Side-chain changes in a nanobody directed at a Bacillaceae competence protein

The target is a competence protein from Bacillaceae, or possibly one domain of it. Its site combines strands bearing aromatic and aliphatic side chains with polar loops and an acidic amino terminus.

Target sequence: MDDYEISKTTQAIELAKEVEYSSRIYDRNGIYLSTKTPVELIRHACLEAGMTYEGRRKAVIYHLRYEQQTPIIVSHWNSISVFPTESPEKMDCCWIFYQHVKEMTALSKSCSKILFLDGFELMVPVSVGRLQKQMERMGRWISHYSNNPVYC

Starting nanobody (VHH): QVQLQESGGGLVQPGSSLRLSCAASGFTFSSYNMHWVRQAPGKGPEWVSSISPNGDTTNYATSVKGRFSISRDNPSKTLYLQMNSLRPEDSAVYYCAATDGGGKGPIIEPRRYRGQGTQVTVSS

Structure prediction before any mutation:
Amino acid sequence: MDDYEISKTTQAIELAKEVEYSSRIYDRNGIYLSTKTPVELIRHACLEAGMTYEGRRKAVIYHLRYEQQTPIIVSHWNSISVFPTESPEKMDCCWIFYQHVKEMTALSKSCSKILFLDGFELMVPVSVGRLQKQMERMGRWISHYSNNPVYC
Amino acid sequence: QVQLQESGGGLVQPGSSLRLSCAASGFTFSSYNMHWVRQAPGKGPEWVSSISPNGDTTNYATSVKGRFSISRDNPSKTLYLQMNSLRPEDSAVYYCAATDGGGKGPIIEPRRYRGQGTQVTVSS
């Protein structure tokens, strides 16, 4: 069964509101729907890139202690890295692909707007401070991964 | 400049067949997933079918599976949709679209390469 596949063009993933689907995906090519949940899409992409989602999560926790809302490198070579805006179990959790983000601005104290590099804008129900923290954590992990002597 | 031009639409009776074509230029056709999306008046866009760059893998919406067949001819840079056993609910403007990611899953709002569309009307 062919379904949406996370790639270099994936920008964000959230739970679908549509009856027959589990995910709504914002992609540079457009908006897709999938019967897989956001975590299932991420797990599949992680396996296609050669290591489980759980293993990647464990590595982040081991190195940086980010035990909650853990940012993930799906594919370092393809610059596919993703972080959740909330606990992955929550209905309003959105998965944001780091490489596509241009800027983030507050709309209110509990709602933010993400501007992607292609000009697409997405509203997420989380403070800009929380998003900035997740961006910093994702960037720190990418830097740590790139500079680790084991990987060089 | 990228161009996608659909053709082959028309007014037909229920049970008829039509073959849509989409002529592509201005990009490397053989490197892209190709899609058919349709939009009926007053309704949102509906994904119909997709095909992989080399043509090996196809996917269909449940509403058209078994009746429609997507194909492509990479040397001529042409995408096709063979539509059999047409029904009144198939009436819509049909668009082709090209994507360089996301696989062959249901795309409902193409933002990149999309044609002007061709009208298909199925009525008695």

The structures and binding effects described here all come from prediction rather than measurement. Residues are numbered sequentially along each chain, not by an antibody scheme. The binder meets the target mainly through CDR3, where every change lies. Each step modifies the parent, the best design so far.

1. The I107Q variant is predicted to be a far weaker binder than the parent. Binder Ile107 rests against target Tyr32, whereas the glutamine variant cannot be placed reliably. Its contacts are therefore unknown, but a polar amide is plausibly a poor substitute for a hydrophobic group beside the ring.

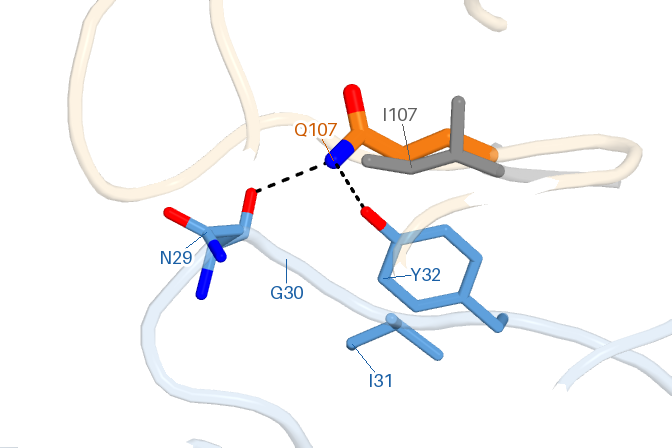
I107Q is shown with the old side chain gray, the new one orange, and target Asn29, Gly30, Ile31 and Tyr32 blue. Here and below, any dashes link polar atoms that lie close in one sampled model; a bond that most other predictions lack is treated as absent in the text.

2. G101Y with R111L is predicted to leave the nanobody a poorer binder. Leu111 keeps the backbone hydrogen bond to target Asn29 but lacks arginine's salt bridge to Asp118, hydrogen bonds to Gln11 and Asp27, and packing against Phe120. The bond to target Tyr32 passes from binder residue 101 to Gly103. Either change could be responsible.

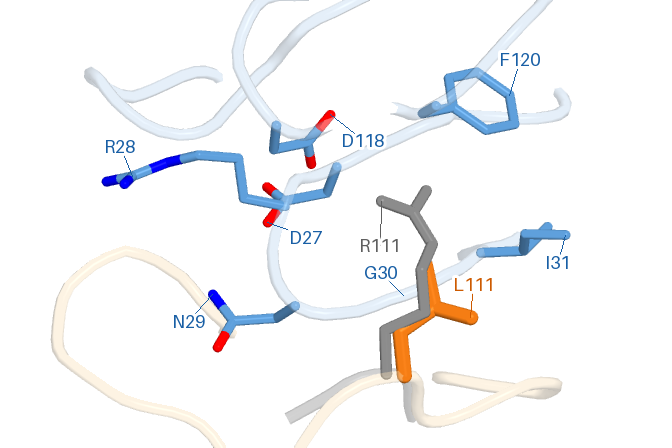
R111L is shown with target Asp27 to Ile31, Asp118 and Phe120.

3. With R112W, the predicted affinity falls. Binder Arg112 lies against target Asn29, near the like charge of Arg28, while tryptophan only grazes both. Removing that repulsion might be expected to help, as might a new bond from binder Gly102 to target Ser7, so the contacts offer no clear explanation.

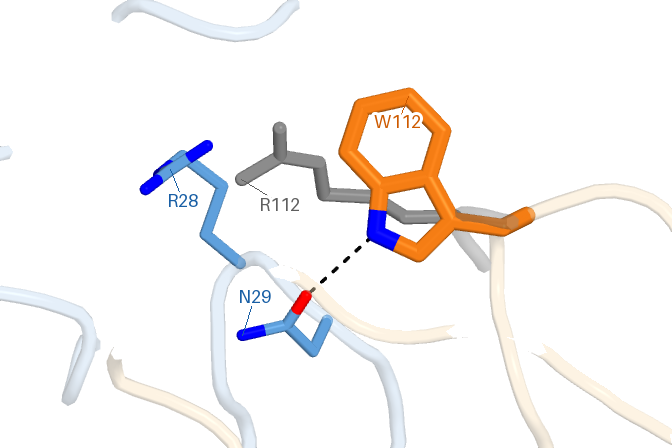
R112W is shown beside target Arg28 and Asn29.

4. After T99N and D100E, modelled binding moves downward. Binder Asn99 stays against target Asn29 and adds a hydrogen bond to Tyr32, but Glu100 loses aspartate's bond to Asn29. The longer acid may fit poorly, although the two changes are not separated.

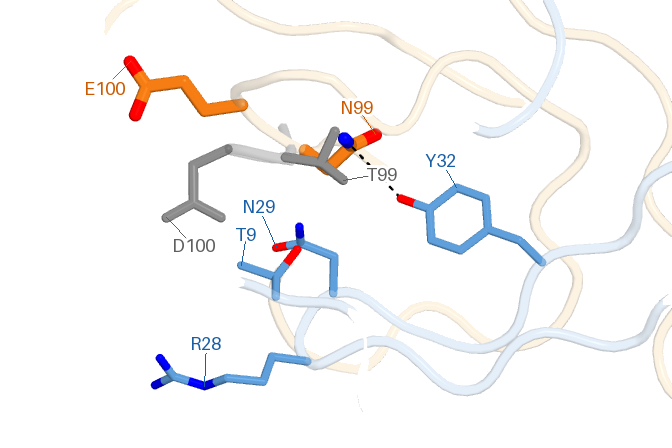
T99N and D100E are shown with target Thr9, Arg28, Asn29 and Tyr32.

5. The G103P variant is predicted to bind more strongly than the parent, and replaces it. Binder Gly103 only brushes target Asp3 and Glu5, whereas proline settles against Tyr4, Asp27 and Tyr32. Its ring probably supplies nonpolar surface to the tyrosines, and may also stiffen a glycine-rich loop.

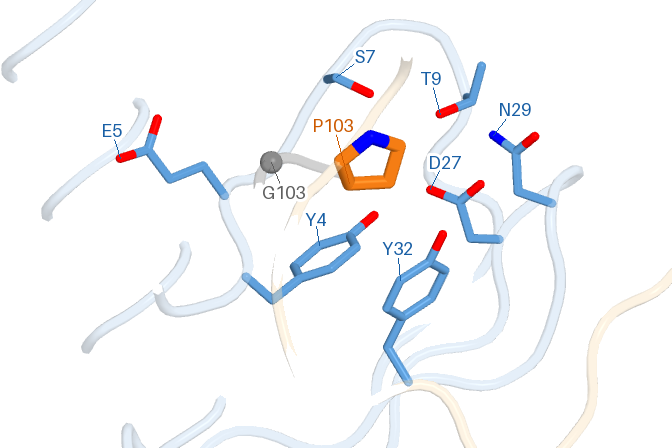
G103P is shown among target residues including Tyr4, Asp27 and Tyr32.

6. The variant carrying G101D and E109D is computed to be a weaker binder than the new parent. Binder residue 101 has no persistent target contact before or after. Asp109 retains glutamate's backbone bond and packing with target Ile31 but loses the salt bridge to Arg24. That loss cannot be blamed from this pair alone.

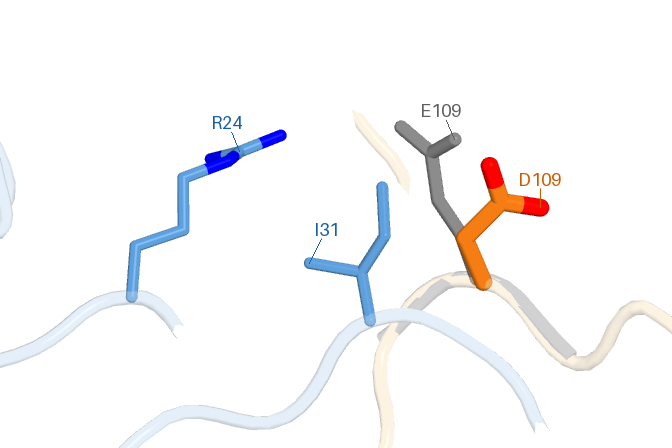
E109D is shown with target Arg24 and Ile31.

7. G101D alone is predicted to make a poorer binder, so it could account for the preceding result. Neither residue engages the target steadily, yet binder Lys104 loses its salt bridge to target Asp2, and binder Arg111 its packing against Asn29. Aspartate may distort the loop or be repelled by the target's acidic amino terminus.

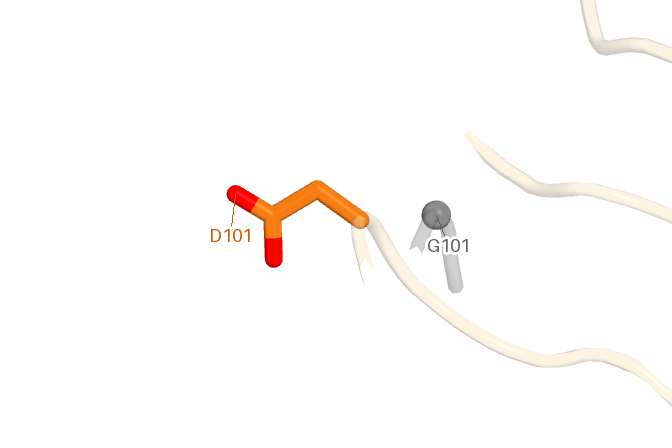
G101D is shown, with no target residue near enough to draw.

8. With P106N, the predicted affinity falls sharply. Both residues make the same backbone hydrogen bond with target Leu33, so the contacts do not explain the drop. Proline may hold the binder's backbone in a shape suited to pairing with the target strand.

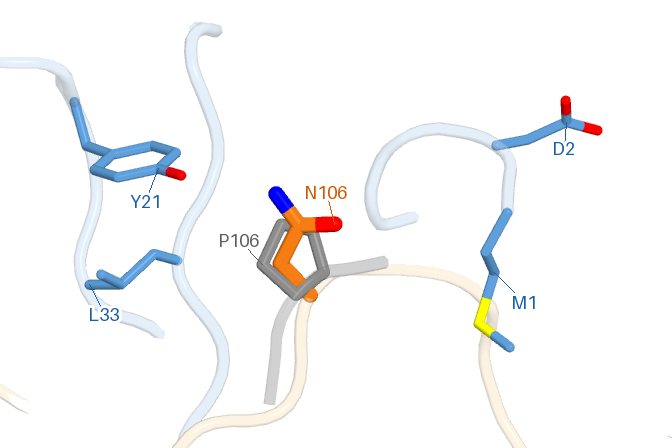
P106N is shown with target Met1, Asp2, Tyr21 and Leu33.

9. Modelled binding after R111G moves downward. The backbone bond to target Asn29 survives, but the Asp118 salt bridge, the hydrogen bonds to Gln11 and Asp27, and the packing all go with the side chain, which probably explains the decline. Binder Glu109 also loses its bridge to target Arg24.

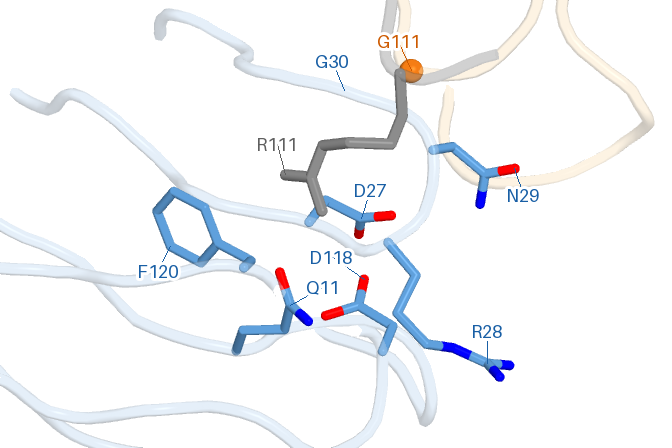
R111G is shown with target Gln11, Asp27 to Gly30, Asp118 and Phe120.

10. The R111W variant is expected to bind far less strongly than the parent. Tryptophan lies along target Arg28 to Ile31 and Phe120 and keeps the bonds to Asp27 and Asn29, but forfeits Gln11 and Asp118. The bridge from binder Glu109 to target Arg24 again disappears. Since glycine costs less, the bulky ring may impose a penalty beyond the lost charge.

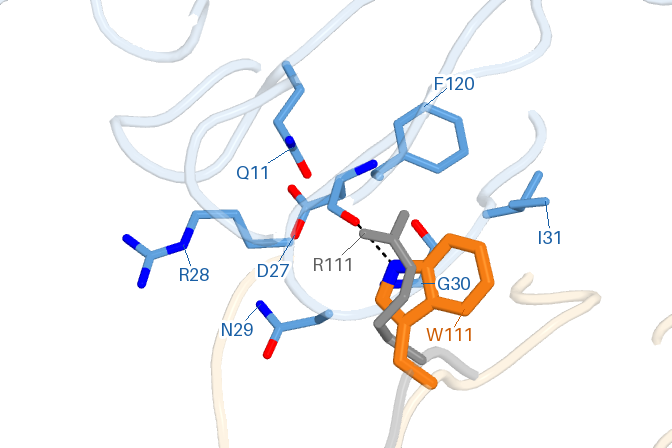
R111W is shown with target Gln11, Asp27 to Ile31 and Phe120.

11. The variant combining E109G and R111W is predicted to be a weaker binder than the parent. Binder Gly109 keeps only the backbone bond with target Ile31, and Trp111 has no lasting contact. Binder Pro103 and Ile107 gain packing against target Asn29 and Gly30, respectively, suggesting a shifted pose that may soften the loss seen with R111W alone.

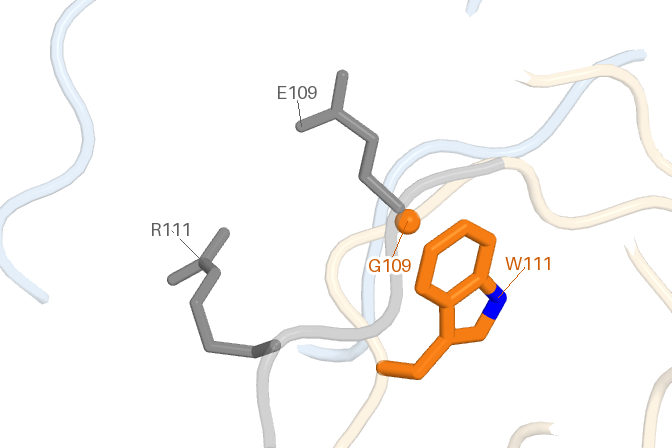
R111W and E109G are shown with the old binder laid onto the new pose and no target residue near enough to draw.

12. E109D with R112P is predicted to make a far better binder, and both changes are carried forward. Binder Asp109 holds target Ile31 as glutamate did but gives up Arg24, while residue 112 has no stable contact in either form. Binder Arg111 even loses its bond to target Gln11 and its packing against Asn29 and Phe120. The contacts thus leave the gain unexplained. Proline may favorably restrain the loop, but neither change is tested alone.

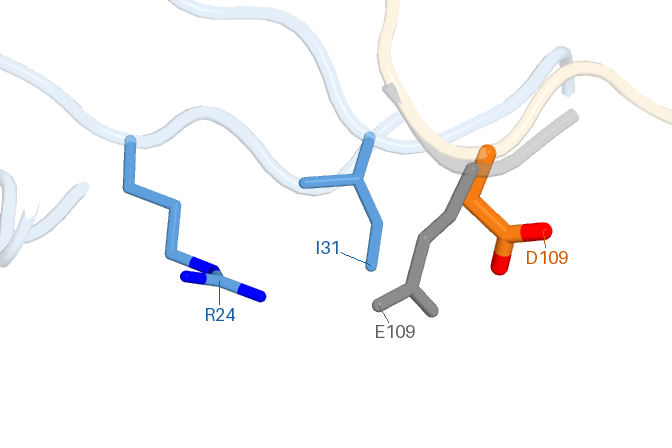
E109D is shown beside target Arg24 and Ile31.

13. With D109E and R111W, the predicted affinity falls far below that of the new parent. Binder Glu109 keeps the contacts with target Ile31 without regaining Arg24, and Trp111 loses the hydrogen bond to the backbone of target Asp27. This agrees with tryptophan's earlier cost, though the reversion may contribute.

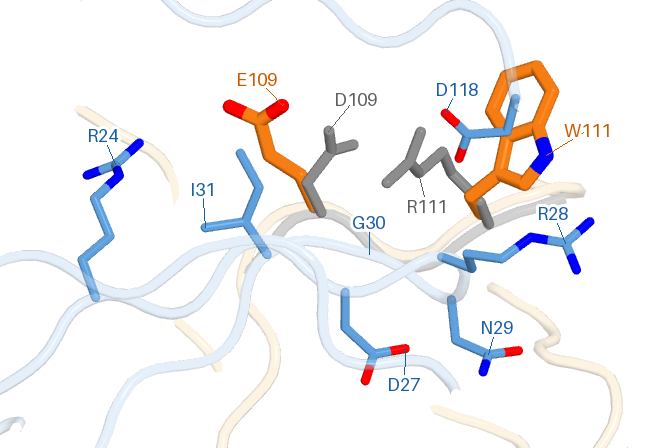
R111W and D109E are shown with target Arg24, Asp27 to Ile31 and Asp118.

14. After G105W, modelled binding moves steeply downward. Binder Gly105 skims target Asp2, Asp3, Tyr4 and Tyr32, whereas tryptophan skims only Asp2, and binder Arg111 loses its bond to target Asp27. The loop probably needs glycine's small size or backbone freedom here.

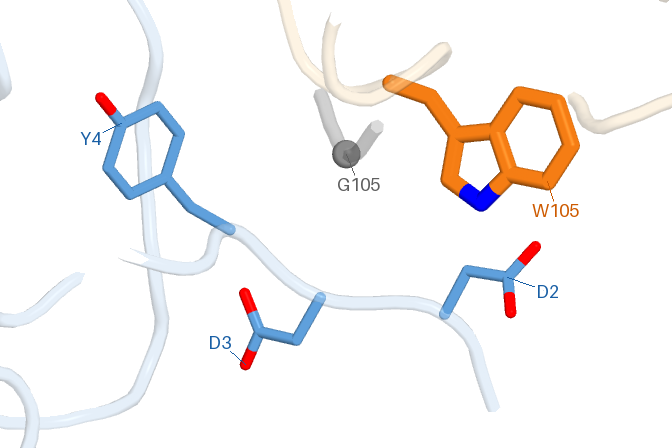
G105W is shown with target Asp2, Asp3 and Tyr4.

15. The P103G variant is predicted to bind less strongly than the parent. Binder Pro103 nestles against target Tyr4, Asp27 and Tyr32, with a backbone hydrogen bond to Tyr32, which glycine scarcely reaches. This reversal supports the reading of step 5.

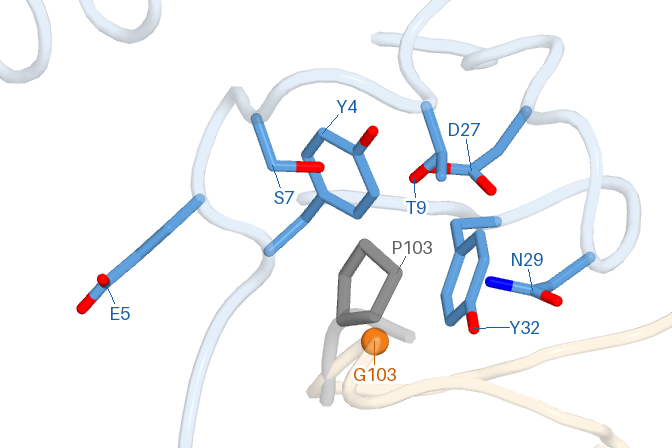
P103G is shown among target residues including Tyr4, Asp27 and Tyr32.

16. The variant with D109I and P110A is computed to be a weaker binder than the parent. Ile109 preserves the contacts with target Ile31, and Ala110, like proline, only grazes Asn29 and Gly30. Binder Arg111 gains a bond to the backbone of target Arg28, while binder Thr99 loses its packing against Asn29. A looser loop is a possible cause, but the changes are not separated.

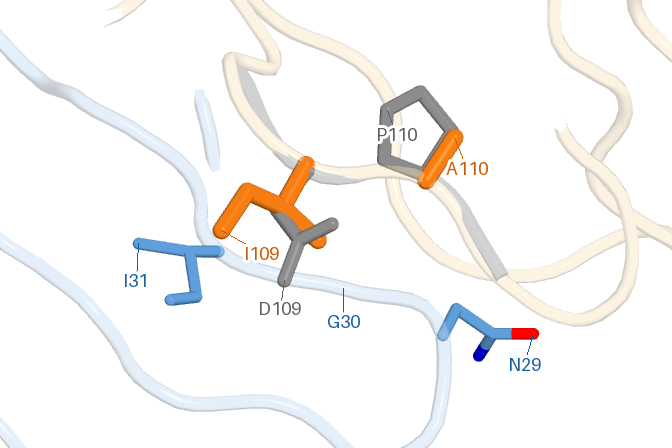
D109I and P110A are shown with target Asn29, Gly30 and Ile31.

The best design is that of step 12, which carries G103P, E109D and R112P. It has a confidently modelled interface and is predicted to bind far better than the starting nanobody.

Final sequence: QVQLQESGGGLVQPGSSLRLSCAASGFTFSSYNMHWVRQAPGKGPEWVSSISPNGDTTNYATSVKGRFSISRDNPSKTLYLQMNSLRPEDSAVYYCAATDGGPKGPIIDPRPYRGQGTQVTVSS

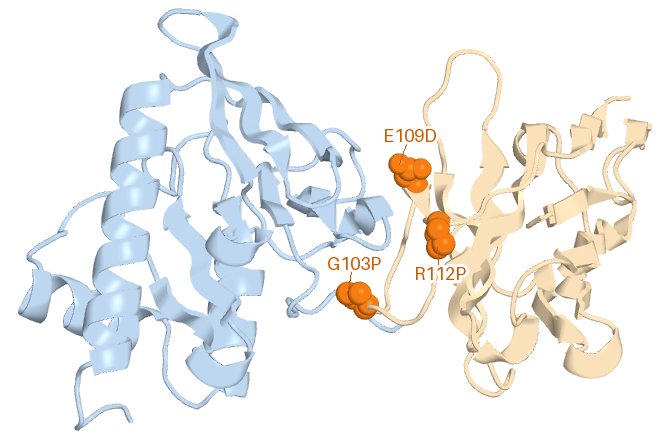
The final complex is shown with the target pale blue, the binder pale orange, and side chains that differ from the start as orange spheres.

The predictions favor a CDR3 that pairs its backbone with the target, through binder Pro106 with Leu33, Ile108 and Asp109 with Ile31, and Arg111 with Asn29. Along this stretch they prefer proline at 106, hydrophobic isoleucine at 107 against target Tyr32, and arginine at 111, which donates a hydrogen bond to the backbone of target Asp27. Proline at binder position 103 adds packing against target Tyr4 and Tyr32. Aspartate at 109 and proline at 112 are favored as a pair, with no salt bridge to target Arg24. At the edges, binder Asn59 and Lys104 meet target Asp2, and binder Thr99 meets target Asn29.

The predictions disfavor polar amides at binder positions 106 and 107, aspartate in place of Gly101, and tryptophan at 105, 111 or 112. Overall, they suggest that this site rewards a compact, well-shaped loop more than added bulk.